The starting design is a 114-residue nanobody (VHH) directed at a group 2 glycosyltransferase domain protein from Streptococcus.

Target sequence: MNYVVIPAYQPDNKLIKLVEKIHDKSDFKILIIDDGSSPACQKIFDKASQYATILRHEVNQGKGHALKTAFQFIKEQNSYGTVVTADADGQHKI

Starting nanobody: QVQLVESGGGLVQVGGSLRLSCVVSGSISSFSLMGWYRQAPGKRREMVADIQGNRPANYAGSVKGRFTISRDNAKKTSYLQMNNVKPEDTGVYYCRLYGRGSYWGQGTQVTVSS

Modelled complex:
């Protein structure tokens, strides 16, 4: 199973555009790590959850720790596919 | 505070059925990811099934077509229906919630006997 991992802190609608693009262009599973974003971002994560699995941290722990959370989750899925990362602001291409 | 309480584990014969329940105390959103994991002796904990929002449930290949995950958001409960169980389904089954943070249940033993 192939994954796109997106660490996110205080995202906006750019995250929604990114996940829609990945969903439309690939069969990759999308994994978002909400790294302790404020409650004001909840609508962004609710919308993204239509396309992606979302894991949440209670507090911000930084991008590196968010990636460790993601890799641990993927390991628990017994997944042996490709894992790529993308930024929540939509700058990466898959 | 979030607590997960599992029930329904026990002894089941090969080919039999068992239903696990996990009740969540505390506040959860309808879009929280709820899952079931298992650990057999000498093996790592592995995903069995999960469900988030209105998306189709995900299953491990080894249980697909035999197990069904469901949720009742009004009761804050996740269910794992285990049908046609096999010896390899033996293990400790854990409920997991990804809300504000990651939470685990205490685990419930499922033992498949011939």
């Amino acid at each position: 199973m192939n994954y796109v991992v997106i660490p996110a802190y205080q995202p906006d609608n750019k995250l929604i555009k990114l996940v829609e693009k990945i969903h439309d262009k690939s069969d990759f599973k999308i994994l978002i790590i909400d790294d302790g974003s404020s409650p004001a971002c909840q609508k962004i994560f609710d919308k993204a959850s239509q396309y992606a699995t979302i894991l949440r941290h209670e507090v911000n722990q930084g991008k590196g720790h968010a990636l460790k959370t993601a890799f641990q989750f993927i390991k628990e899925q017994n997944s042996y596919g490709t894992v790529v990362t993308a930024d929540a602001d939509g700058q990466h291409k898959i | 505070q979030v607590q997960l309480v599992e029930s329904g584990g026990g002894l089941v014969q090969v080919g039999g059925s068992l239903r696990l329940s996990c009740v969540v105390s505390g506040s959860i959103s309808s879009f929280s990811l709820m899952g079931w994991y298992r650990q057999a002796p000498g093996k790592r904990r592995e995903m069995v099934a999960d469900i988030q929002g209105n998306r189709p449930a995900n299953y491990a290949g080894s249980v697909k077509g035999r197990f069904t995950i469901s949720r009742d958001n009004a009761k804050k409960t996740s269910y794992l229906q285990m049908n046609n169980v096999k010896p390899e389904d033996t293990g400790v089954y854990y409920c997991r919630l990804y809300g504000r943070g990651s939470y685990w249940g205490q685990g419930t033993q499922v033992t498949v006997s011939s």

All structures and outcomes here are computed predictions, not laboratory measurements. Residues are numbered sequentially along each chain, without an antibody numbering scheme.

The nanobody sits against the target using its three binding loops (CDR1, CDR2 and CDR3) and part of its framework. Its Leu33 and Tyr98 rest on target Phe73, its Arg96 forms a salt bridge with target Glu76, and its Gln52 hydrogen-bonds to the backbone of target Ile54. Framework residues Tyr37, Arg44 and Met47 meet the target between Glu76 and Tyr80. Each candidate is made from the parent, meaning the best design so far.

## Candidate 1

Would you expect G99Q/Y103H to destabilise the complex?

Prediction: No, the complex is likely stabilised, and this becomes the parent.

In CDR3, Gln99 only grazes target Arg56, as glycine does, while His103 gives up the tyrosine's hydrogen bond to target Glu58. Packing appears elsewhere, on target Met1, Lys29 and Gln77. The mutated residues' own contacts do not explain the gain, and neither can be credited alone.

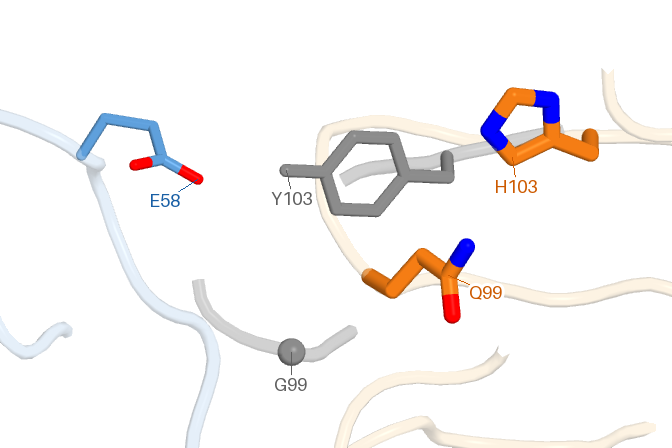
G99Q/Y103H near target Glu58, with old side chains in gray, new ones in orange and target residues in blue. Only one of the repeated predictions is pictured each time, with dashes for its possible hydrogen bonds; the text goes by what most predictions agree on, which may be fewer bonds.

## Candidate 2

Is Q52S/Y98M a good or a bad idea for binding?

Prediction: A bad idea; modelled binding drops sharply.

In the parent, CDR2's Gln52 lies against target Thr53 and Ile54 and bonds to the latter's backbone, while CDR3's Tyr98 covers target Leu55 and Phe73. The variant cannot be placed reliably. Serine may be too short to reach the strand, and methionine lacks a flat ring, but their effects cannot be separated.

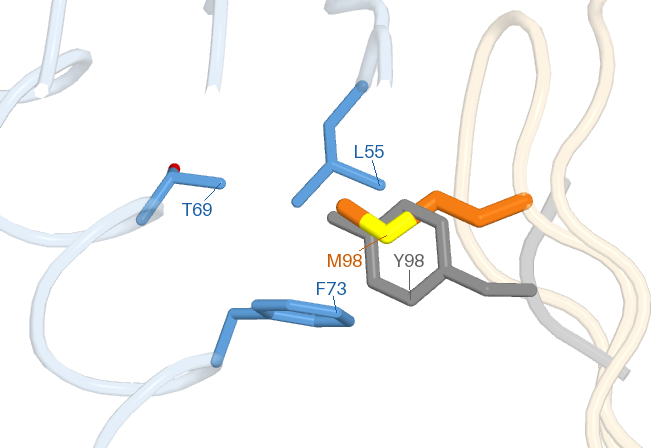
Y98M with target Leu55, Thr69 and Phe73.

## Candidate 3

Does the L33K variant bind less well than the parent?

Prediction: Yes, it is expected to bind far less well.

Leu33 in CDR1 nestles against target Thr53 and Phe73, and with lysine there, no dependable binding arrangement emerges. Burying a charge against this largely nonpolar surface is probably costly.

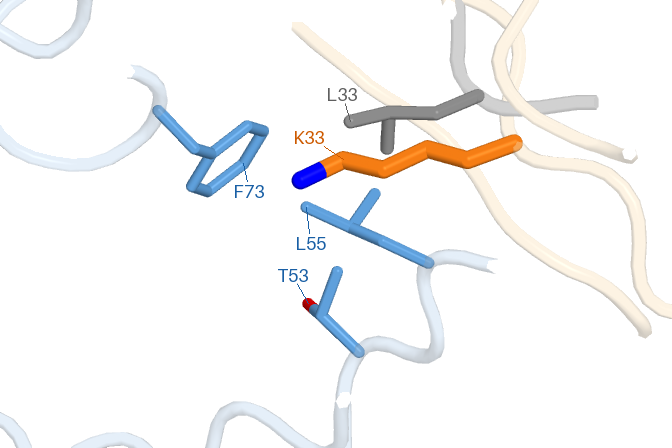
L33K with target Thr53, Leu55 and Phe73.

## Candidate 4

Does the F31N variant outperform the parent at binding?

Prediction: No, it underperforms in the model.

The ring of CDR1's Phe31 lies between a target helix (Phe45, Asp46, Ser49) and strand (Ile54, Arg56). Asparagine merely brushes Arg56, and CDR2 loses contacts with target Thr53. A small polar side chain seems to leave this pocket unfilled.

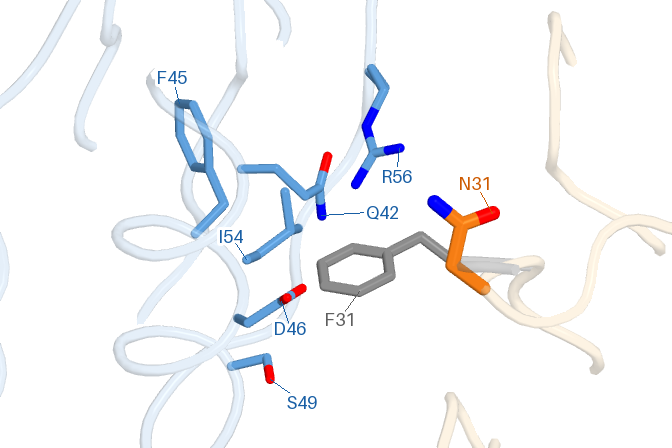
F31N among target Phe45, Asp46, Ser49, Ile54 and Arg56.

## Candidate 5

Is Q99D expected to enhance or reduce affinity?

Prediction: Neither; expected affinity is about the same, so the parent stays.

Aspartate turns a glancing contact with target Arg56 into a salt bridge, and binder Ser29 gains a hydrogen bond to that arginine. However, binder Leu33, Tyr37 and Met47 each lose some packing, which may cancel the benefit.

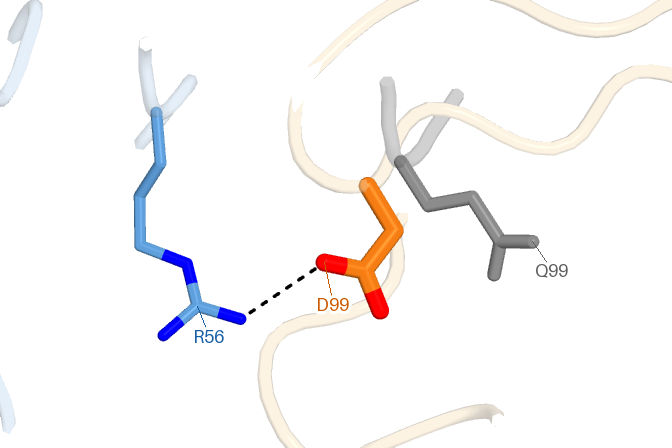
Q99D beside target Arg56.

## Candidate 6

Which word fits the R100G variant's binding, stronger or weaker?

Prediction: Stronger, as modelled, and the mutation is carried forward.

Arg100 in CDR3 leans on target Glu58 and forms a salt bridge with it. Glycine trades this for a backbone-to-backbone hydrogen bond with target Arg56. Its flexibility plausibly lets the loop settle along the target strand, which may be worth more than the charge pair.

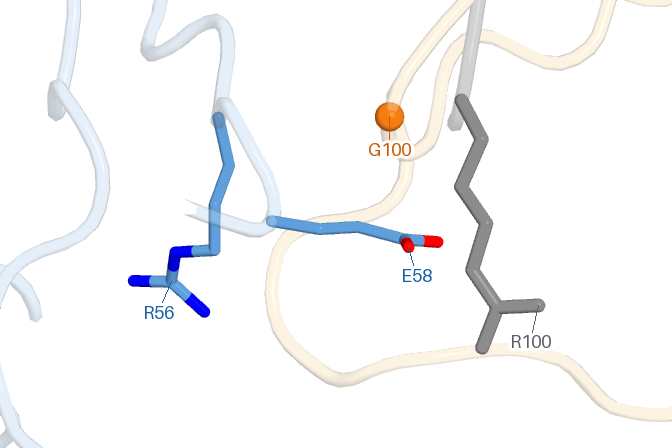
R100G with target Arg56 and Glu58.

## Candidate 7

Would you expect S30Y/Y98M to destabilise the complex?

Prediction: Yes, the complex is likely to be greatly destabilised.

In CDR1, Ser30 has no lasting target contact, and tyrosine only skims target Gln42 and Asp46. Binder Met98 keeps the contact with target Leu55 and adds Phe73, so the contacts do not explain the drop. Both candidates with Y98M fare badly, but neither tests it alone.

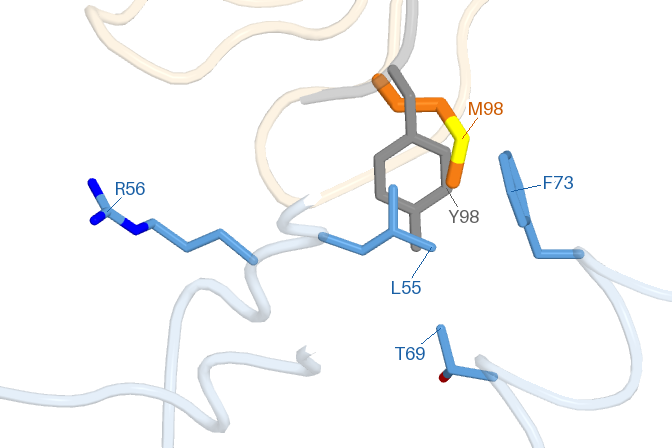
Y98M with target Leu55, Arg56, Thr69 and Phe73.

## Candidate 8

With Gly100 now in the parent, is Q99D a good or a bad idea?

Prediction: A bad idea; computed binding drops.

Neither glutamine nor aspartate holds a steady target contact here, so the earlier salt bridge is absent. Packing on target Ser49 also passes from binder Phe31 to Arg55. An unpaired charge may be the cost, and the same mutation can evidently behave differently in another parent.

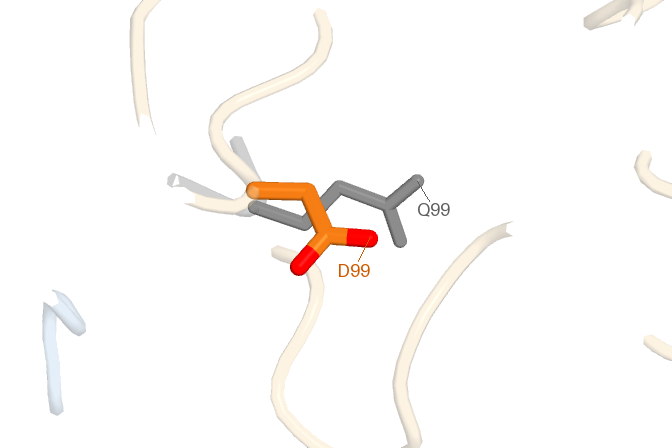
Q99D, with no target residue near enough to draw.

## Candidate 9

Does the F31V variant bind less well than the parent?

Prediction: Yes, it is modelled to bind less well.

Valine loses the ring's pocket contacts and just reaches target Gln42. New contacts from binder Arg55 and Tyr98 do not compensate. Although nonpolar, valine is probably too short.

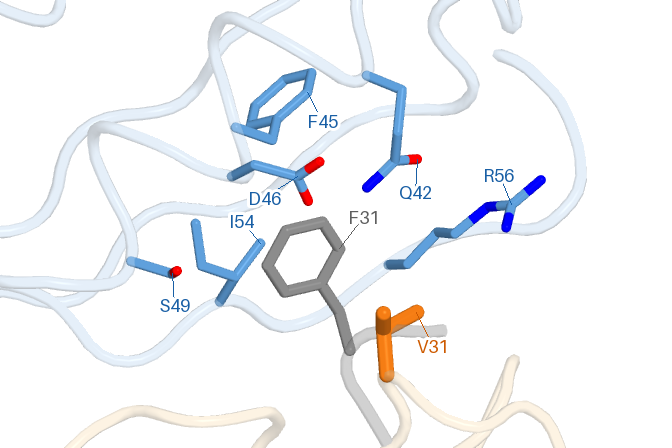
F31V among target Gln42, Phe45, Ser49 and Ile54.

## Candidate 10

Does the N54G/Y98A variant outperform the parent?

Prediction: No, its computed binding falls far short.

In CDR2, Gly54 loses the asparagine's faint contacts with target Ser49 and Gln50. Binder Ala98 meets target Phe73 instead of Leu55, and contacts shift elsewhere, including in the framework. Removing the ring from Leu55 is a plausible cause, though the glycine may contribute.

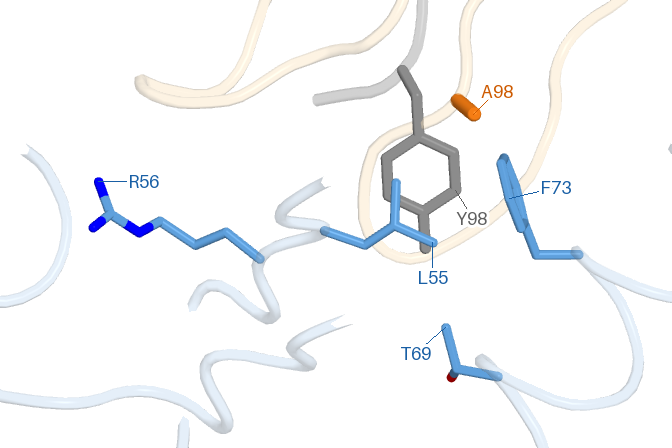
Y98A with target Leu55, Arg56, Thr69 and Phe73.

## Candidate 11

Is D50T/R55K/R96V expected to enhance or reduce affinity?

Prediction: It is expected to reduce affinity severely.

The parent's Asp50 in CDR2 hardly meets target Gln77, but both arginines are well engaged. Arg55, also in CDR2, hydrogen-bonds to target Ser49 and Thr53 and lies across Gln50 and Ala52. Arg96 in CDR3 rests on target Phe73 and pairs with Glu76. The variant has no trustworthy placement, perhaps because valine cannot form that salt bridge and lysine offers fewer hydrogen bonds.

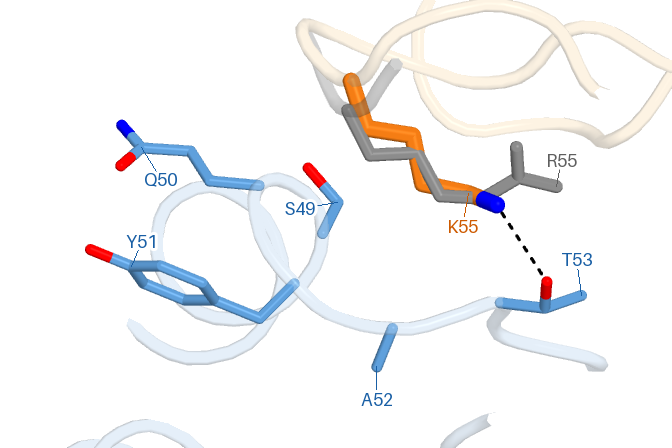
R55K beside target Ser49, Gln50, Ala52 and Thr53.

## Candidate 12

Is binding stronger or weaker with F31I?

Prediction: Weaker, according to the model.

Isoleucine gives up the ring's packing for light contact with target Gln42 and Asp46. Like valine, it branches next to the backbone, a shape that may keep it out of the pocket.

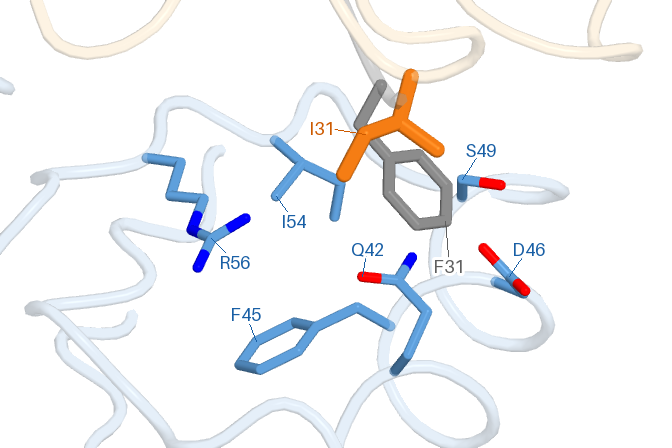
F31I among target Gln42, Phe45, Asp46 and Ile54.

## Candidate 13

Would you expect N54T/P56Q/G100W to destabilise the complex?

Prediction: Yes, the complex is likely destabilised.

In CDR2, Thr54 loses marginal contacts, and Gln56, like the proline, only skims the target. Binder Trp100 keeps the backbone bond to target Arg56 and adds packing from Arg56 to Glu58. The contacts offer no clear explanation, though replacing proline or glycine could change a loop's preferred shape.

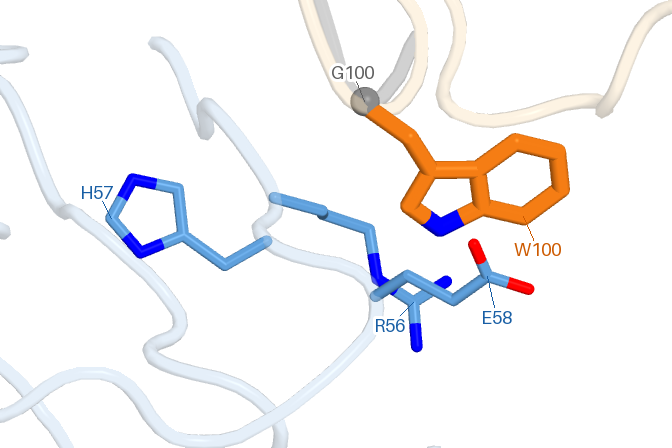
G100W with target Arg56, His57 and Glu58.

## Candidate 14

How about F31L: good or bad for binding?

Prediction: Good; modelled affinity rises, and this becomes the parent.

Leucine keeps the packing on target Phe45, Ser49 and Ile54 while letting go of Asp46 and Arg56. It branches farther from the backbone than valine or isoleucine, which may let it reach the pocket's nonpolar part and fit more comfortably than a ring.

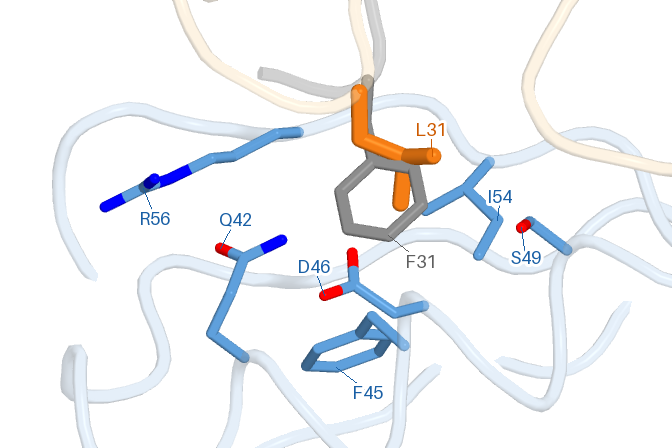
F31L among target Phe45, Asp46, Ser49, Ile54 and Arg56.

## Candidate 15

Does the L31Y variant bind less well than the parent?

Prediction: Yes, its expected binding is much poorer.

Tyrosine touches more of the target than leucine, adding hydrogen bonds to Gln42 and Asp46, but binder Arg55 loses its backbone bond to target Ser49. Since phenylalanine is tolerated, the extra hydroxyl may crowd the site or be costly to bury.

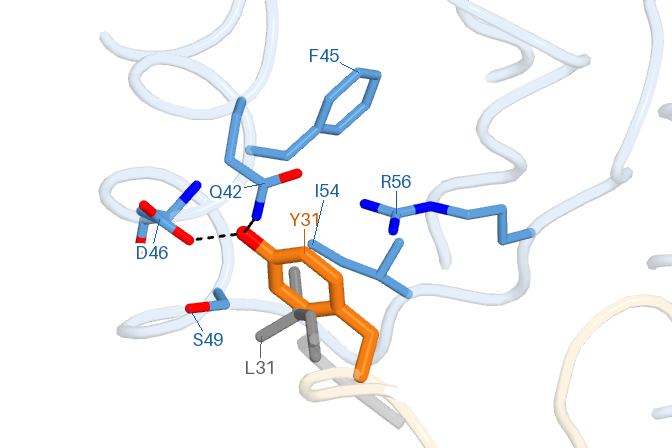
L31Y among target Gln42, Phe45, Asp46 and Ser49.

## Candidate 16

Does the N58D/Y98F/Q99D variant outperform the parent?

Prediction: Yes, it is computed to bind better, and all three mutations are kept.

In CDR2, Asp58 turns a hydrogen bond with target Lys29 into a salt bridge. Binder Phe98 stays on target Leu55 and adds Thr69. Binder Asp99 exchanges a faint contact with target Glu58 for a salt bridge to Arg56, which binder Ser29 and Leu31 now also meet. Matching charges and retaining a ring both make chemical sense, but no single mutation can take the credit.

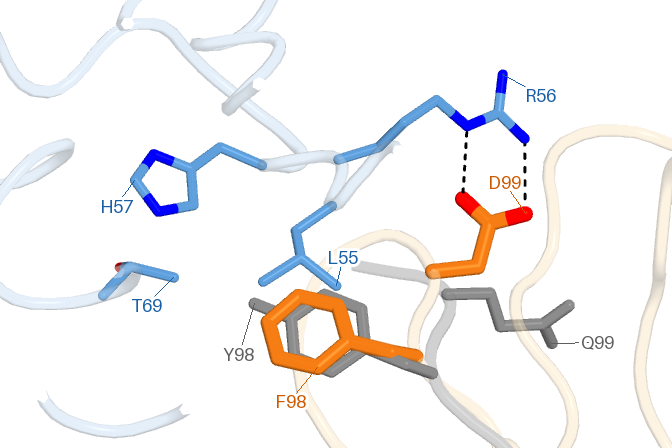
Y98F/Q99D with target Leu55, Arg56, His57 and Thr69.

## Candidate 17

Is R55Q/R96E/G100W expected to enhance or reduce affinity?

Prediction: A large reduction is expected, and the parent stays.

In the parent, Arg55 grips the target between Ser49 and Thr53, Arg96 pairs with target Glu76, and Gly100 bonds to the backbone of target Arg56. The variant finds no convincing position. Its Glu96 would probably repel Glu76, although the shorter Gln55 and bulky Trp100 may share the blame.

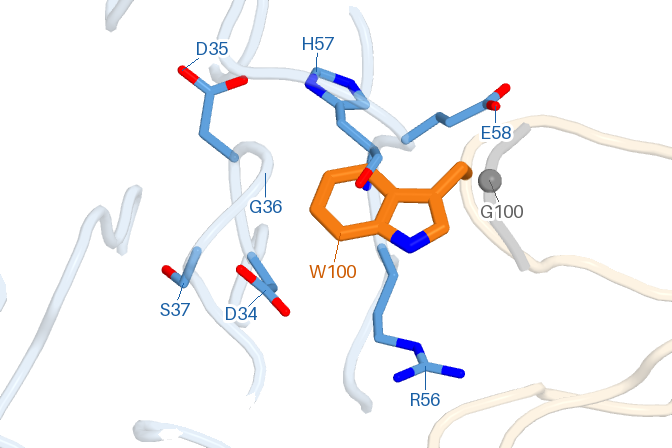
G100W, with the variant laid onto the parent's pose, near target Asp34 to Ser37 and Arg56 to Glu58.

## What this target wants

The best design overall is candidate 16, predicted to bind far better than the start, with a confidently modelled interface. It carries F31L/N58D/Y98F/G99D/R100G/Y103H.

Final nanobody: QVQLVESGGGLVQVGGSLRLSCVVSGSISSLSLMGWYRQAPGKRREMVADIQGNRPADYAGSVKGRFTISRDNAKKTSYLQMNNVKPEDTGVYYCRLFDGGSHWGQGTQVTVSS

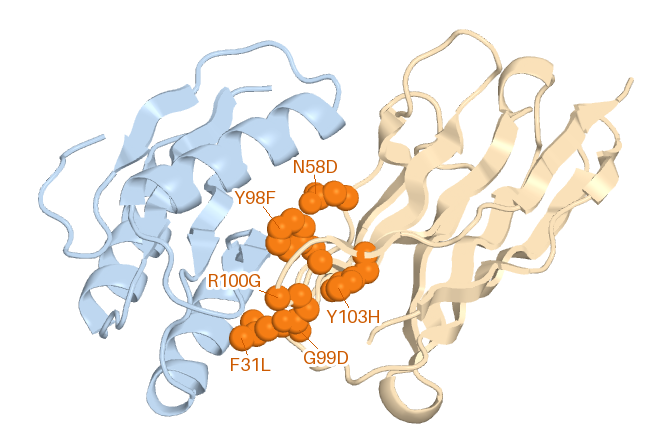
The whole final complex, with the target in pale blue, the binder in pale orange and side chains that differ from the start as orange spheres.

The predictions favor well-fitted nonpolar side chains on the binder: Leu31 against target Phe45, Leu33 against target Thr53 and Phe73, and an aromatic ring at position 98 over target Leu55. They also favor glycine at binder position 100, whose backbone, like that of Gly101, bonds to target Arg56.

Around these, the favored design keeps Gln52 on the backbone of target Ile54, Arg55 along target Ser49 to Thr53, Arg96 paired with target Glu76, and framework Tyr37 and Met47 on target Gln77. Its Asp58 and Asp99 complement target Lys29 and Arg56, though their benefit appears only in combination with Phe98.

The predictions argue against lysine at binder position 33, and against asparagine, valine, isoleucine or tyrosine at 31. Less directly, since the evidence comes from combined mutations, they discourage losing the ring at 98, replacing Gln52, Arg55 or Arg96, or putting tryptophan at 100.